Biochemist: A tryptophan sits in a loop at the site we're considering, on a DUF2891 family protein from Pseudomonadota. All mutations are in its partner, a 66-residue minibinder.

The target is: MADDAAIARLARAVLDCSLPKAQWTHEAHFALALWLARERPDCLEPDAIRAVITRYNEATLTPNSDSAGYHHTITLASLRGARACLAQAAPDAPLGAVLAGLMASPLGRSDWLLDYWSRPVLMSVEARRDWVEPDLAPLPF

The starting binder is: MKLTKEEKKELRKILEDNGEDLDKYLRKFLKSKGIESSEEEFFDDIIDNMDKEEFEEAKFLSQLKI

Predicted starting complex, target first:
Amino acid sequence: MADDAAIARLARAVLDCSLPKAQWTHEAHFALALWLARERPDCLEPDAIRAVITRYNEATLTPNSDSAGYHHTITLASLRGARACLAQAAPDAPLGAVLAGLMASPLGRSDWLLDYWSRPVLMSVEARRDWVEPDLAPLPF
Amino acid sequence: MKLTKEEKKELRKILEDNGEDLDKYLRKFLKSKGIESSEEEFFDDIIDNMDKEEFEEAKFLSQLKI
């Protein structure tokens, strides 16, 4: 995902549920978070982002249950990481540049959450439904 | 344990939906089995060679996103 126009197209495709599931990658998740932070910060409220992701999952036949689909702890942790990266950038930095920096950081690993949460805690029903603090190390953001 | 027909169908969907994010894990898996795969055979080789424990790991890894 190379530039701001591509990021905007991806974000809008998530919001209107037209993005193919295969394109809903780790990088795409952060692209959405960065775009929303600048263009639709109302969608970053916890209940609002839950609605966005749940609706997208339903439209792409991804069940939202106690064992699959929307994950509130992962979502809020990812948003905190994306906001931290954006806050460190110049106010007018292109989102493509911010995303590239984010993907080059430890957040770019698809398993970055396991540095902070054990598998049993992260995959608990409690963590899926609500925010659960990391049990292995504090988040640096 | 050998995957059932329904588990193979579920695994294929996971690979189709999450292949980019799982790519590193899947290539490591095939290397560990000594399988050299083409891009055309990649999903088939994964599905034909995973047991239930490996399938559950792939499923877990596919859930590490929003």
């Amino acid at each position: 995902m190379a530039d701001d126009a591509a990021i905007a197209r991806l974000a809008r495709a998530v919001l209107d549920c037209s993005l193919p599931k295969a394109q809903w990658t780790h990088e795409a998740h952060f692209a959405l978070a960065l775009w929303l932070a600048r263009e639709r910060p109302d969608c970053l409220e916890p209940d609002a982002i839950r609605a966005v992701i749940t609706r997208y999952n339903e439209a792409t036949l991804t069940p939202n249950s106690d064992s699959a689909g929307y994950h509130h702890t992962i979502t809020l942790a990812s948003l905190r990481g994306a906001r931290a990266c954006l806050a460190q950038a110049a106010p007018d930095a292109p989102l493509g540049a911010v995303l590239a920096g984010l993907m080059a950081s430890p957040l770019g690993r698809s398993d970055w959450l396991l540095d902070y949460w054990s598998r049993p805690v992260l995959m608990s029903v409690e963590a899926r439904r609500d925010w659960v603090e990391p049990d292995l190390a504090p988040l640096p953001f | 344990m050998k995957l059932t027909k329904e588990e193979k169908k579920e695994l294929r969907k996971i690979l189709e939906d999450n292949g980019e994010d799982l790519d590193k894990y899947l290539r490591k898996f095939l290397k560990s089995k000594g399988i050299e795969s083409s891009e055309e055979e990649f999903f088939d080789d994964i599905i034909d060679n995973m047991d239930k424990e490996e399938f559950e790991e792939a499923k877990f890894l596919s859930q590490l996103k929003i």

How do they meet?

Structural biologist: Structures and outcomes alike come from prediction, not measurement. In the binder's first helix, Asp17 meets target Lys21, Glu20 meets target Thr25, and Asp21 hydrogen-bonds to the backbone of target His26. In its third helix, Glu57 forms a salt bridge with target Arg119, and Phe60 rests against target Leu114, Arg119 and Met123. In its tail, Lys65 hydrogen-bonds to the backbone of that target tryptophan, Trp24, while Ile66 touches target His29, Ile53 and Thr75.

Biochemist: What comes of glutamate 20 to histidine, aspartate 21 to glutamate and glutamate 57 to aspartate?

Structural biologist: The design ranks far worse. No reliable pose emerges, so its contacts are unknown. Both swaps between acids keep the charge but alter reach, which might disturb the bonds to target His26 and Arg119.

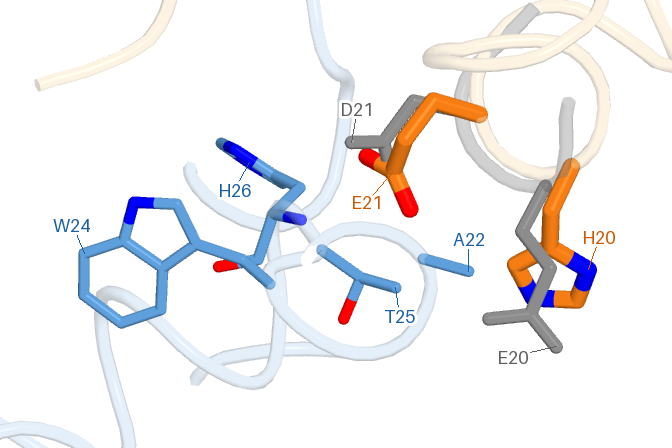
Binder aspartate 21 to glutamate and glutamate 20 to histidine, old side chains gray and new ones orange, with target Trp24, Thr25 and His26 in blue. In every panel, a dashed line is a polar contact in that particular model; the text follows the consensus of the predictions, so the two can differ.

Biochemist: And phenylalanine 60 to glutamine with lysine 65 to serine?

Structural biologist: Predicted affinity falls sharply, again without a dependable pose. Glutamine lacks the ring that covers target Leu114 and Met123, and serine offers target His29 less surface than lysine does. Either could matter.

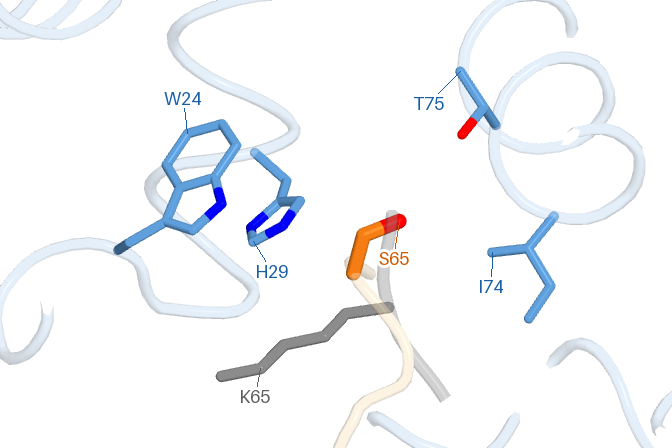
Binder lysine 65 to serine, near target Trp24 and His29.

Biochemist: What about lysine 13 to tyrosine, in the first helix, with lysine 65 to asparagine?

Structural biologist: Predicted binding is reduced. Tyr13 finds no lasting partner. Asn65 trades the bond to target Trp24 for bonds to His26 and His29, while binder Ile66 loses target Ile53 and Thr75, suggesting a displaced tail.

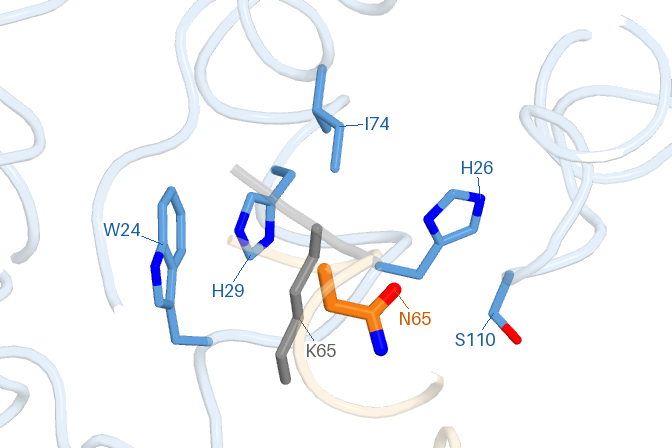
Binder lysine 65 to asparagine, with target Trp24, His26 and His29.

Biochemist: How does glutamate 20 to lysine fare with alanine 58 to threonine?

Structural biologist: It ranks better, becoming the best design so far. Lys20 touches target Thr25 as glutamate does, and position 58, in the third helix, has no stable contact before or after. The contacts don't explain the gain.

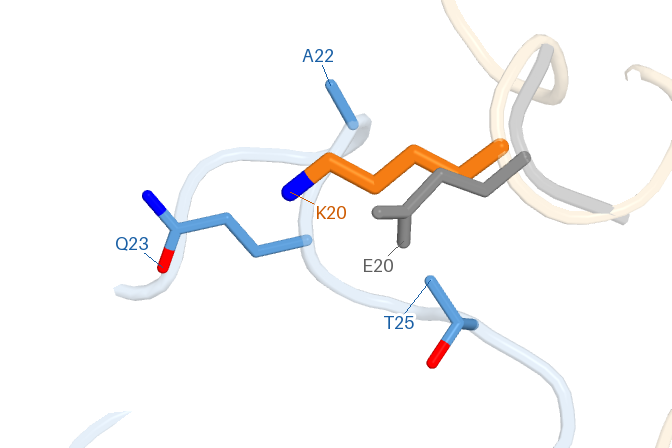
Binder glutamate 20 to lysine, beside target Ala22, Gln23 and Thr25.

Biochemist: From there, phenylalanine 60 to proline and isoleucine 66 to asparagine?

Structural biologist: The pair is predicted to be strongly deleterious, and its placement is uncertain. Proline removes the aromatic ring and may distort the third helix, while asparagine puts a polar group where isoleucine meets target His29 and Thr75.

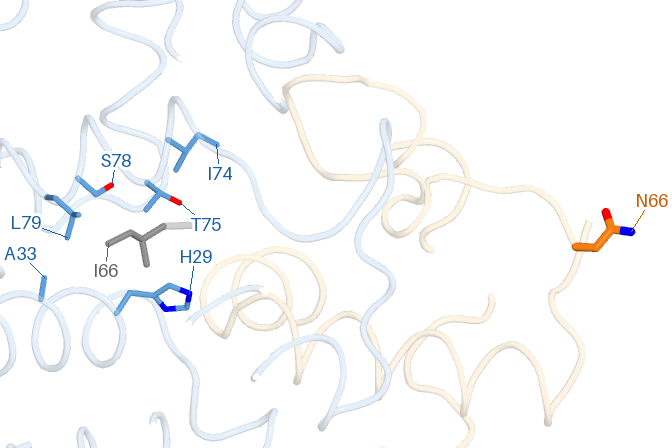
Binder isoleucine 66 to asparagine, laid onto the earlier design's pose, near target His29, Ile74 and Thr75.

Biochemist: What about lysine 20 to glycine and isoleucine 66 to tryptophan?

Structural biologist: Predicted affinity rises, and both mutations carry forward. Trp66 keeps target His29 and Thr75 and also reaches Phe30, Ala33, Ile53, Ile74, Ser78 and Leu79. It hydrogen-bonds to target Ser78, with backbone bonds to His71 and Thr75. Gly20 gives up target Thr25, while binder Asp17 gains a salt bridge with target Lys21. Filling a largely hydrophobic pocket seems the likeliest cause, though this trial doesn't isolate it.

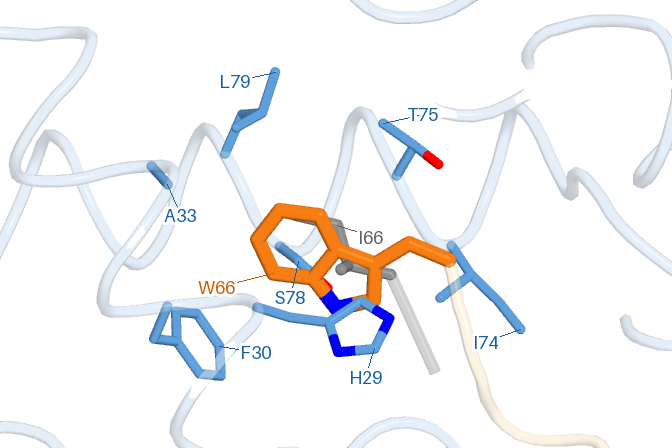
Binder isoleucine 66 to tryptophan, among target His29, Phe30, Ala33, Ile74, Thr75, Ser78 and Leu79.

Biochemist: And glycine 19 to tyrosine, in the first helix, with glutamate 57 to lysine?

Structural biologist: That ranks worse than the best design so far. Tyr19 settles against target Ala22, but Lys57 loses the salt bridge to target Arg119, and binder Leu64 leaves target Leu114. Reversing the charge opposite an arginine plausibly contributes.

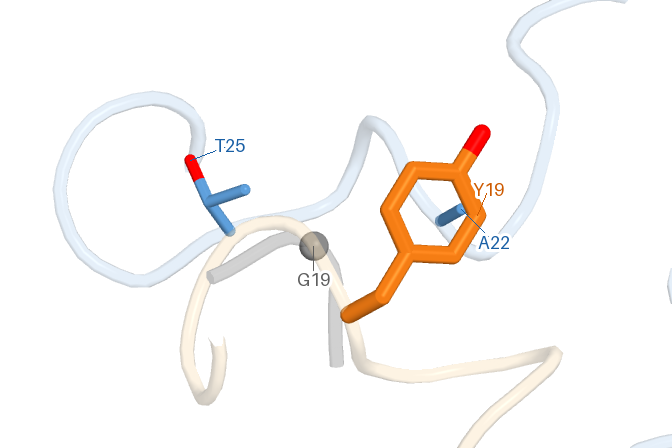
Binder glycine 19 to tyrosine, beside target Ala22 and Thr25.

Biochemist: In the third helix, what do leucine 61 to tyrosine and glutamine 63 to valine do?

Structural biologist: They reduce predicted binding. Tyr61 makes fuller contact with target Asp111 than leucine does. Gln63 only grazes target Ile74 and Met123, and valine grazes just the latter. Binder Lys65 loses its bond to target Trp24, which may outweigh the added packing.

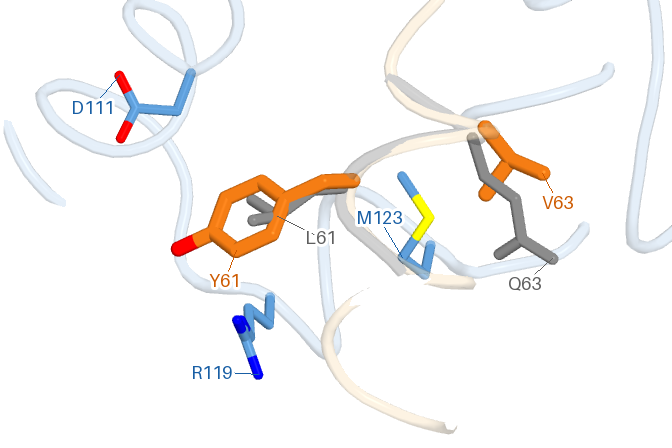
Binder leucine 61 to tyrosine and glutamine 63 to valine, with target Asp111, Arg119 and Met123.

Biochemist: How about glycine 19 to proline with phenylalanine 60 to leucine?

Structural biologist: Predicted affinity falls steeply. Leu60 keeps target Arg119 and Met123 but misses Leu114. Pro19 has no steady partner, and binder Asp17 loses target Lys21. The smaller side chain and a proline-strained first helix are both possible causes.

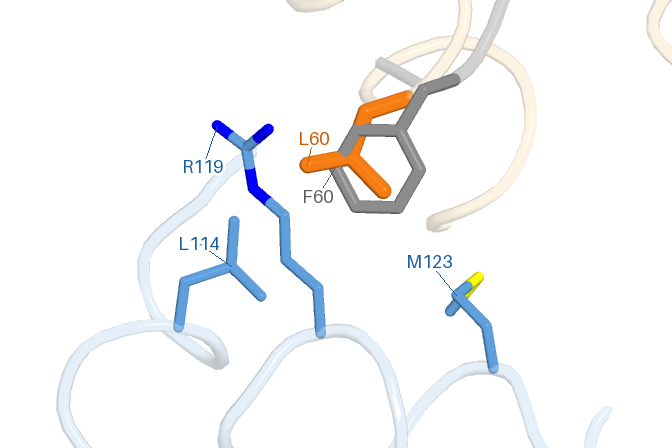
Binder phenylalanine 60 to leucine, with target Leu114, Arg119 and Met123.

Biochemist: What follows from asparagine 18 to tyrosine and glutamine 63 to isoleucine?

Structural biologist: A far worse ranking. Position 18, in the first helix, exchanges a glancing contact with target Thr25 for one with Lys21, and Ile63 just brushes target Met123. Such faint contacts leave the large drop unexplained.

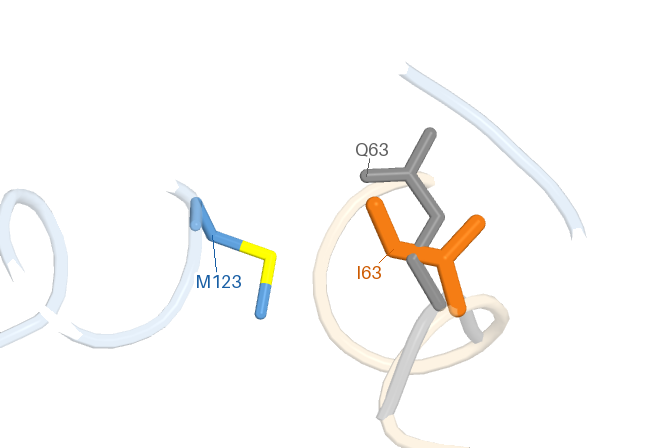
Binder glutamine 63 to isoleucine, near target Met123.

Biochemist: And glutamate 57 to arginine with glutamine 63 to tryptophan?

Structural biologist: Predicted binding is greatly reduced. Arg57 loses the salt bridge to target Arg119 and may be repelled by it. Trp63, for all its size, only skims target Met123, so it appears to offer little in return.

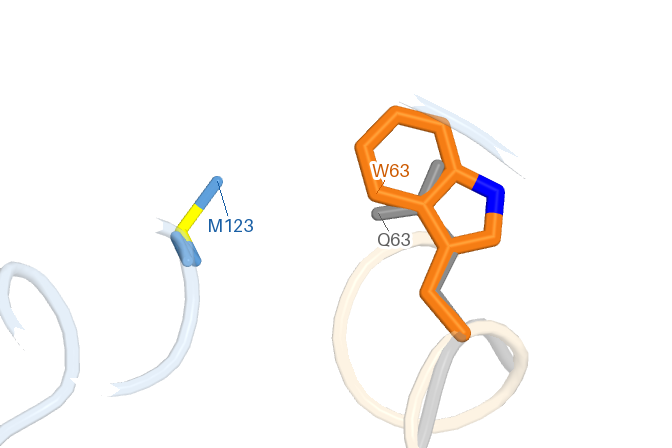
Binder glutamine 63 to tryptophan, near target Met123.

Biochemist: What happens with aspartate 21 to tyrosine and tryptophan 66 to serine?

Structural biologist: This trial ranks far worse. Tyr21 lies against target His26 and His29 but lacks aspartate's bond to the backbone. Ser66 retains only target Ile74 and Thr75, leaving most of the pocket empty, and binder Lys65 loses its bond to target Trp24.

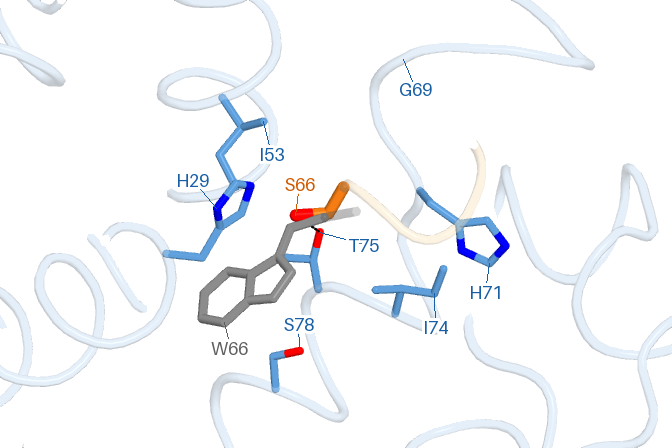
Binder tryptophan 66 to serine, with target His29, Ile53, His71, Ile74, Thr75 and Ser78.

Biochemist: And asparagine 18 to serine with tryptophan 66 to leucine?

Structural biologist: Together they are predicted to be highly deleterious. Ser18 stays peripheral. Leu66 touches target His29, Thr75 and Ser78, but lacks tryptophan's hydrogen bonds and wider reach, suggesting that hydrophobicity alone is insufficient. Binder Asp17 also loses its salt bridge.

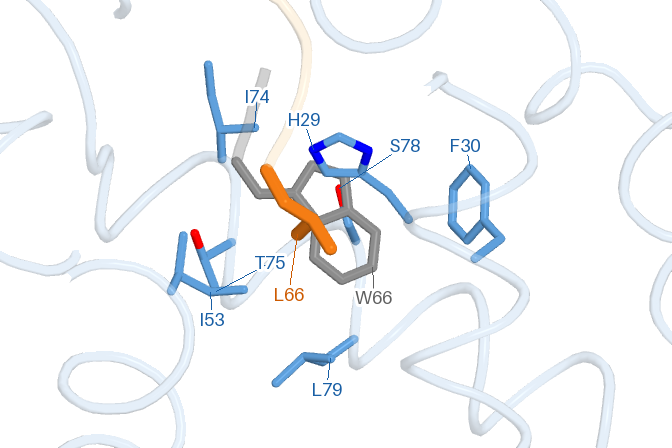
Binder tryptophan 66 to leucine, among target His29, Phe30, Thr75 and Ser78.

Biochemist: What about glycine 19 to serine with tryptophan 66 to serine?

Structural biologist: Predicted affinity falls. Ser19 brushes target Ala22, and Ser66 only grazes target His29 and Ile74. Binder Gln63 gains a hydrogen bond to target Arg128, and binder Lys65 regains target His29, apparently too little to offset the vacated pocket.

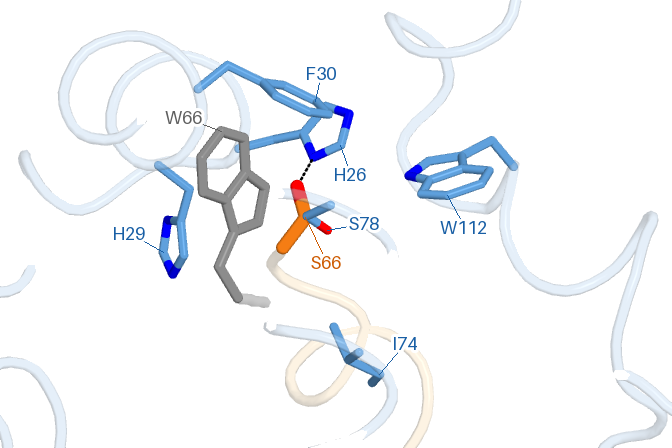
Binder tryptophan 66 to serine, the old binder laid onto the new pose, near target His29, Phe30, Ile74 and Ser78.

Biochemist: How do glutamate 57 to glutamine and lysine 65 to alanine fare?

Structural biologist: They rank worse. Gln57 still hydrogen-bonds to target Arg119, but without the charge pairing. Ala65 loses the bond to target Trp24 and makes only faint contacts. Either loss could account for the result.

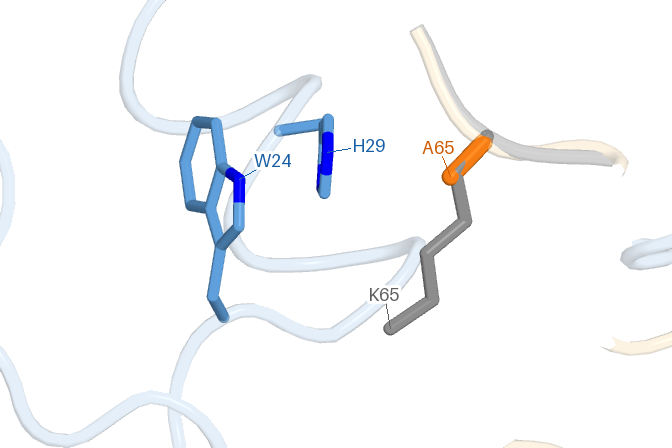
Binder lysine 65 to alanine, with target Trp24 and His29.

Biochemist: And glutamate 10 to lysine, glycine 20 to lysine and phenylalanine 29 to valine, all in the first helix?

Structural biologist: Predicted binding is improved, and all three are kept. Lys20 restores contact with target Thr25, and binder Lys65 again leans on target His29. Binder positions 10 and 29 have no stable target contact before or after, but could act indirectly, so Lys20 can't take sole credit.

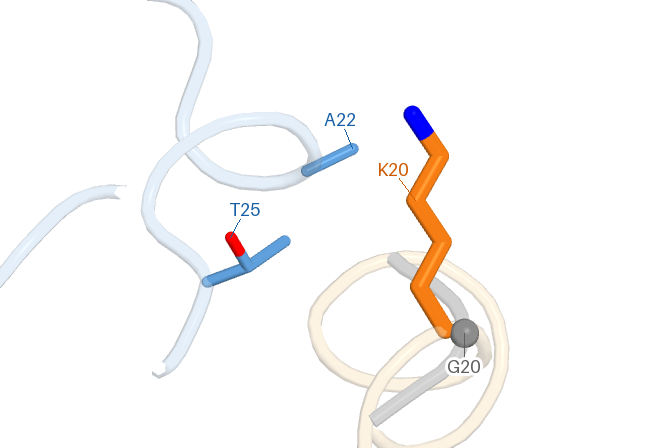
Binder glycine 20 to lysine, beside target Ala22 and Thr25.

Biochemist: Which design is best overall?

Structural biologist: That last one, which ranks far better than the start. It carries Lys10, Lys20, Val29, Thr58 and Trp66.

Its sequence is: MKLTKEEKKKLRKILEDNGKDLDKYLRKVLKSKGIESSEEEFFDDIIDNMDKEEFEETKFLSQLKW

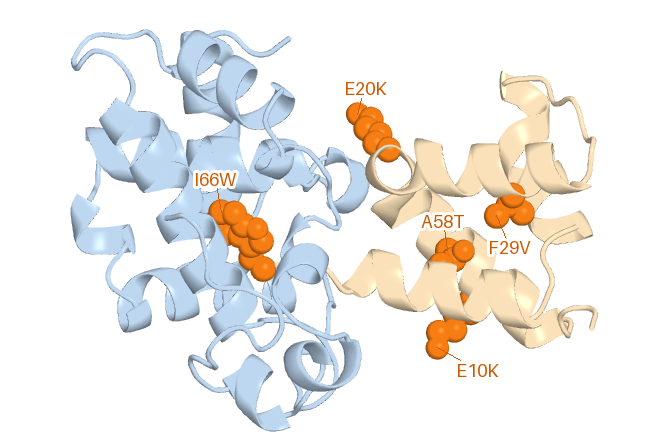
The final complex, target pale blue and binder pale orange, with side chains that differ from the start as orange spheres.

Biochemist: So what does this target want from a binder?

Structural biologist: The predictions favor tryptophan at binder position 66, filling the pocket around target Phe30, Ile74 and Leu79 and bonding to Ser78. They favor phenylalanine at 60, across target Leu114 and Met123, glutamate at 57, opposite target Arg119, and lysine at 65, reaching the backbone of target Trp24. In the first helix, the preferred design has Asp17 paired with target Lys21, Lys20 against target Thr25, and Asp21 bonded to the backbone of target His26.

They disfavor smaller side chains at binder positions 60, 65 and 66, neutral or positive residues at 57, proline in the contacting helices, and hydrophobic replacements at 63. Variants altering 18, 19 or 21 also rank worse. Since every trial combines mutations, each single-position preference remains an inference.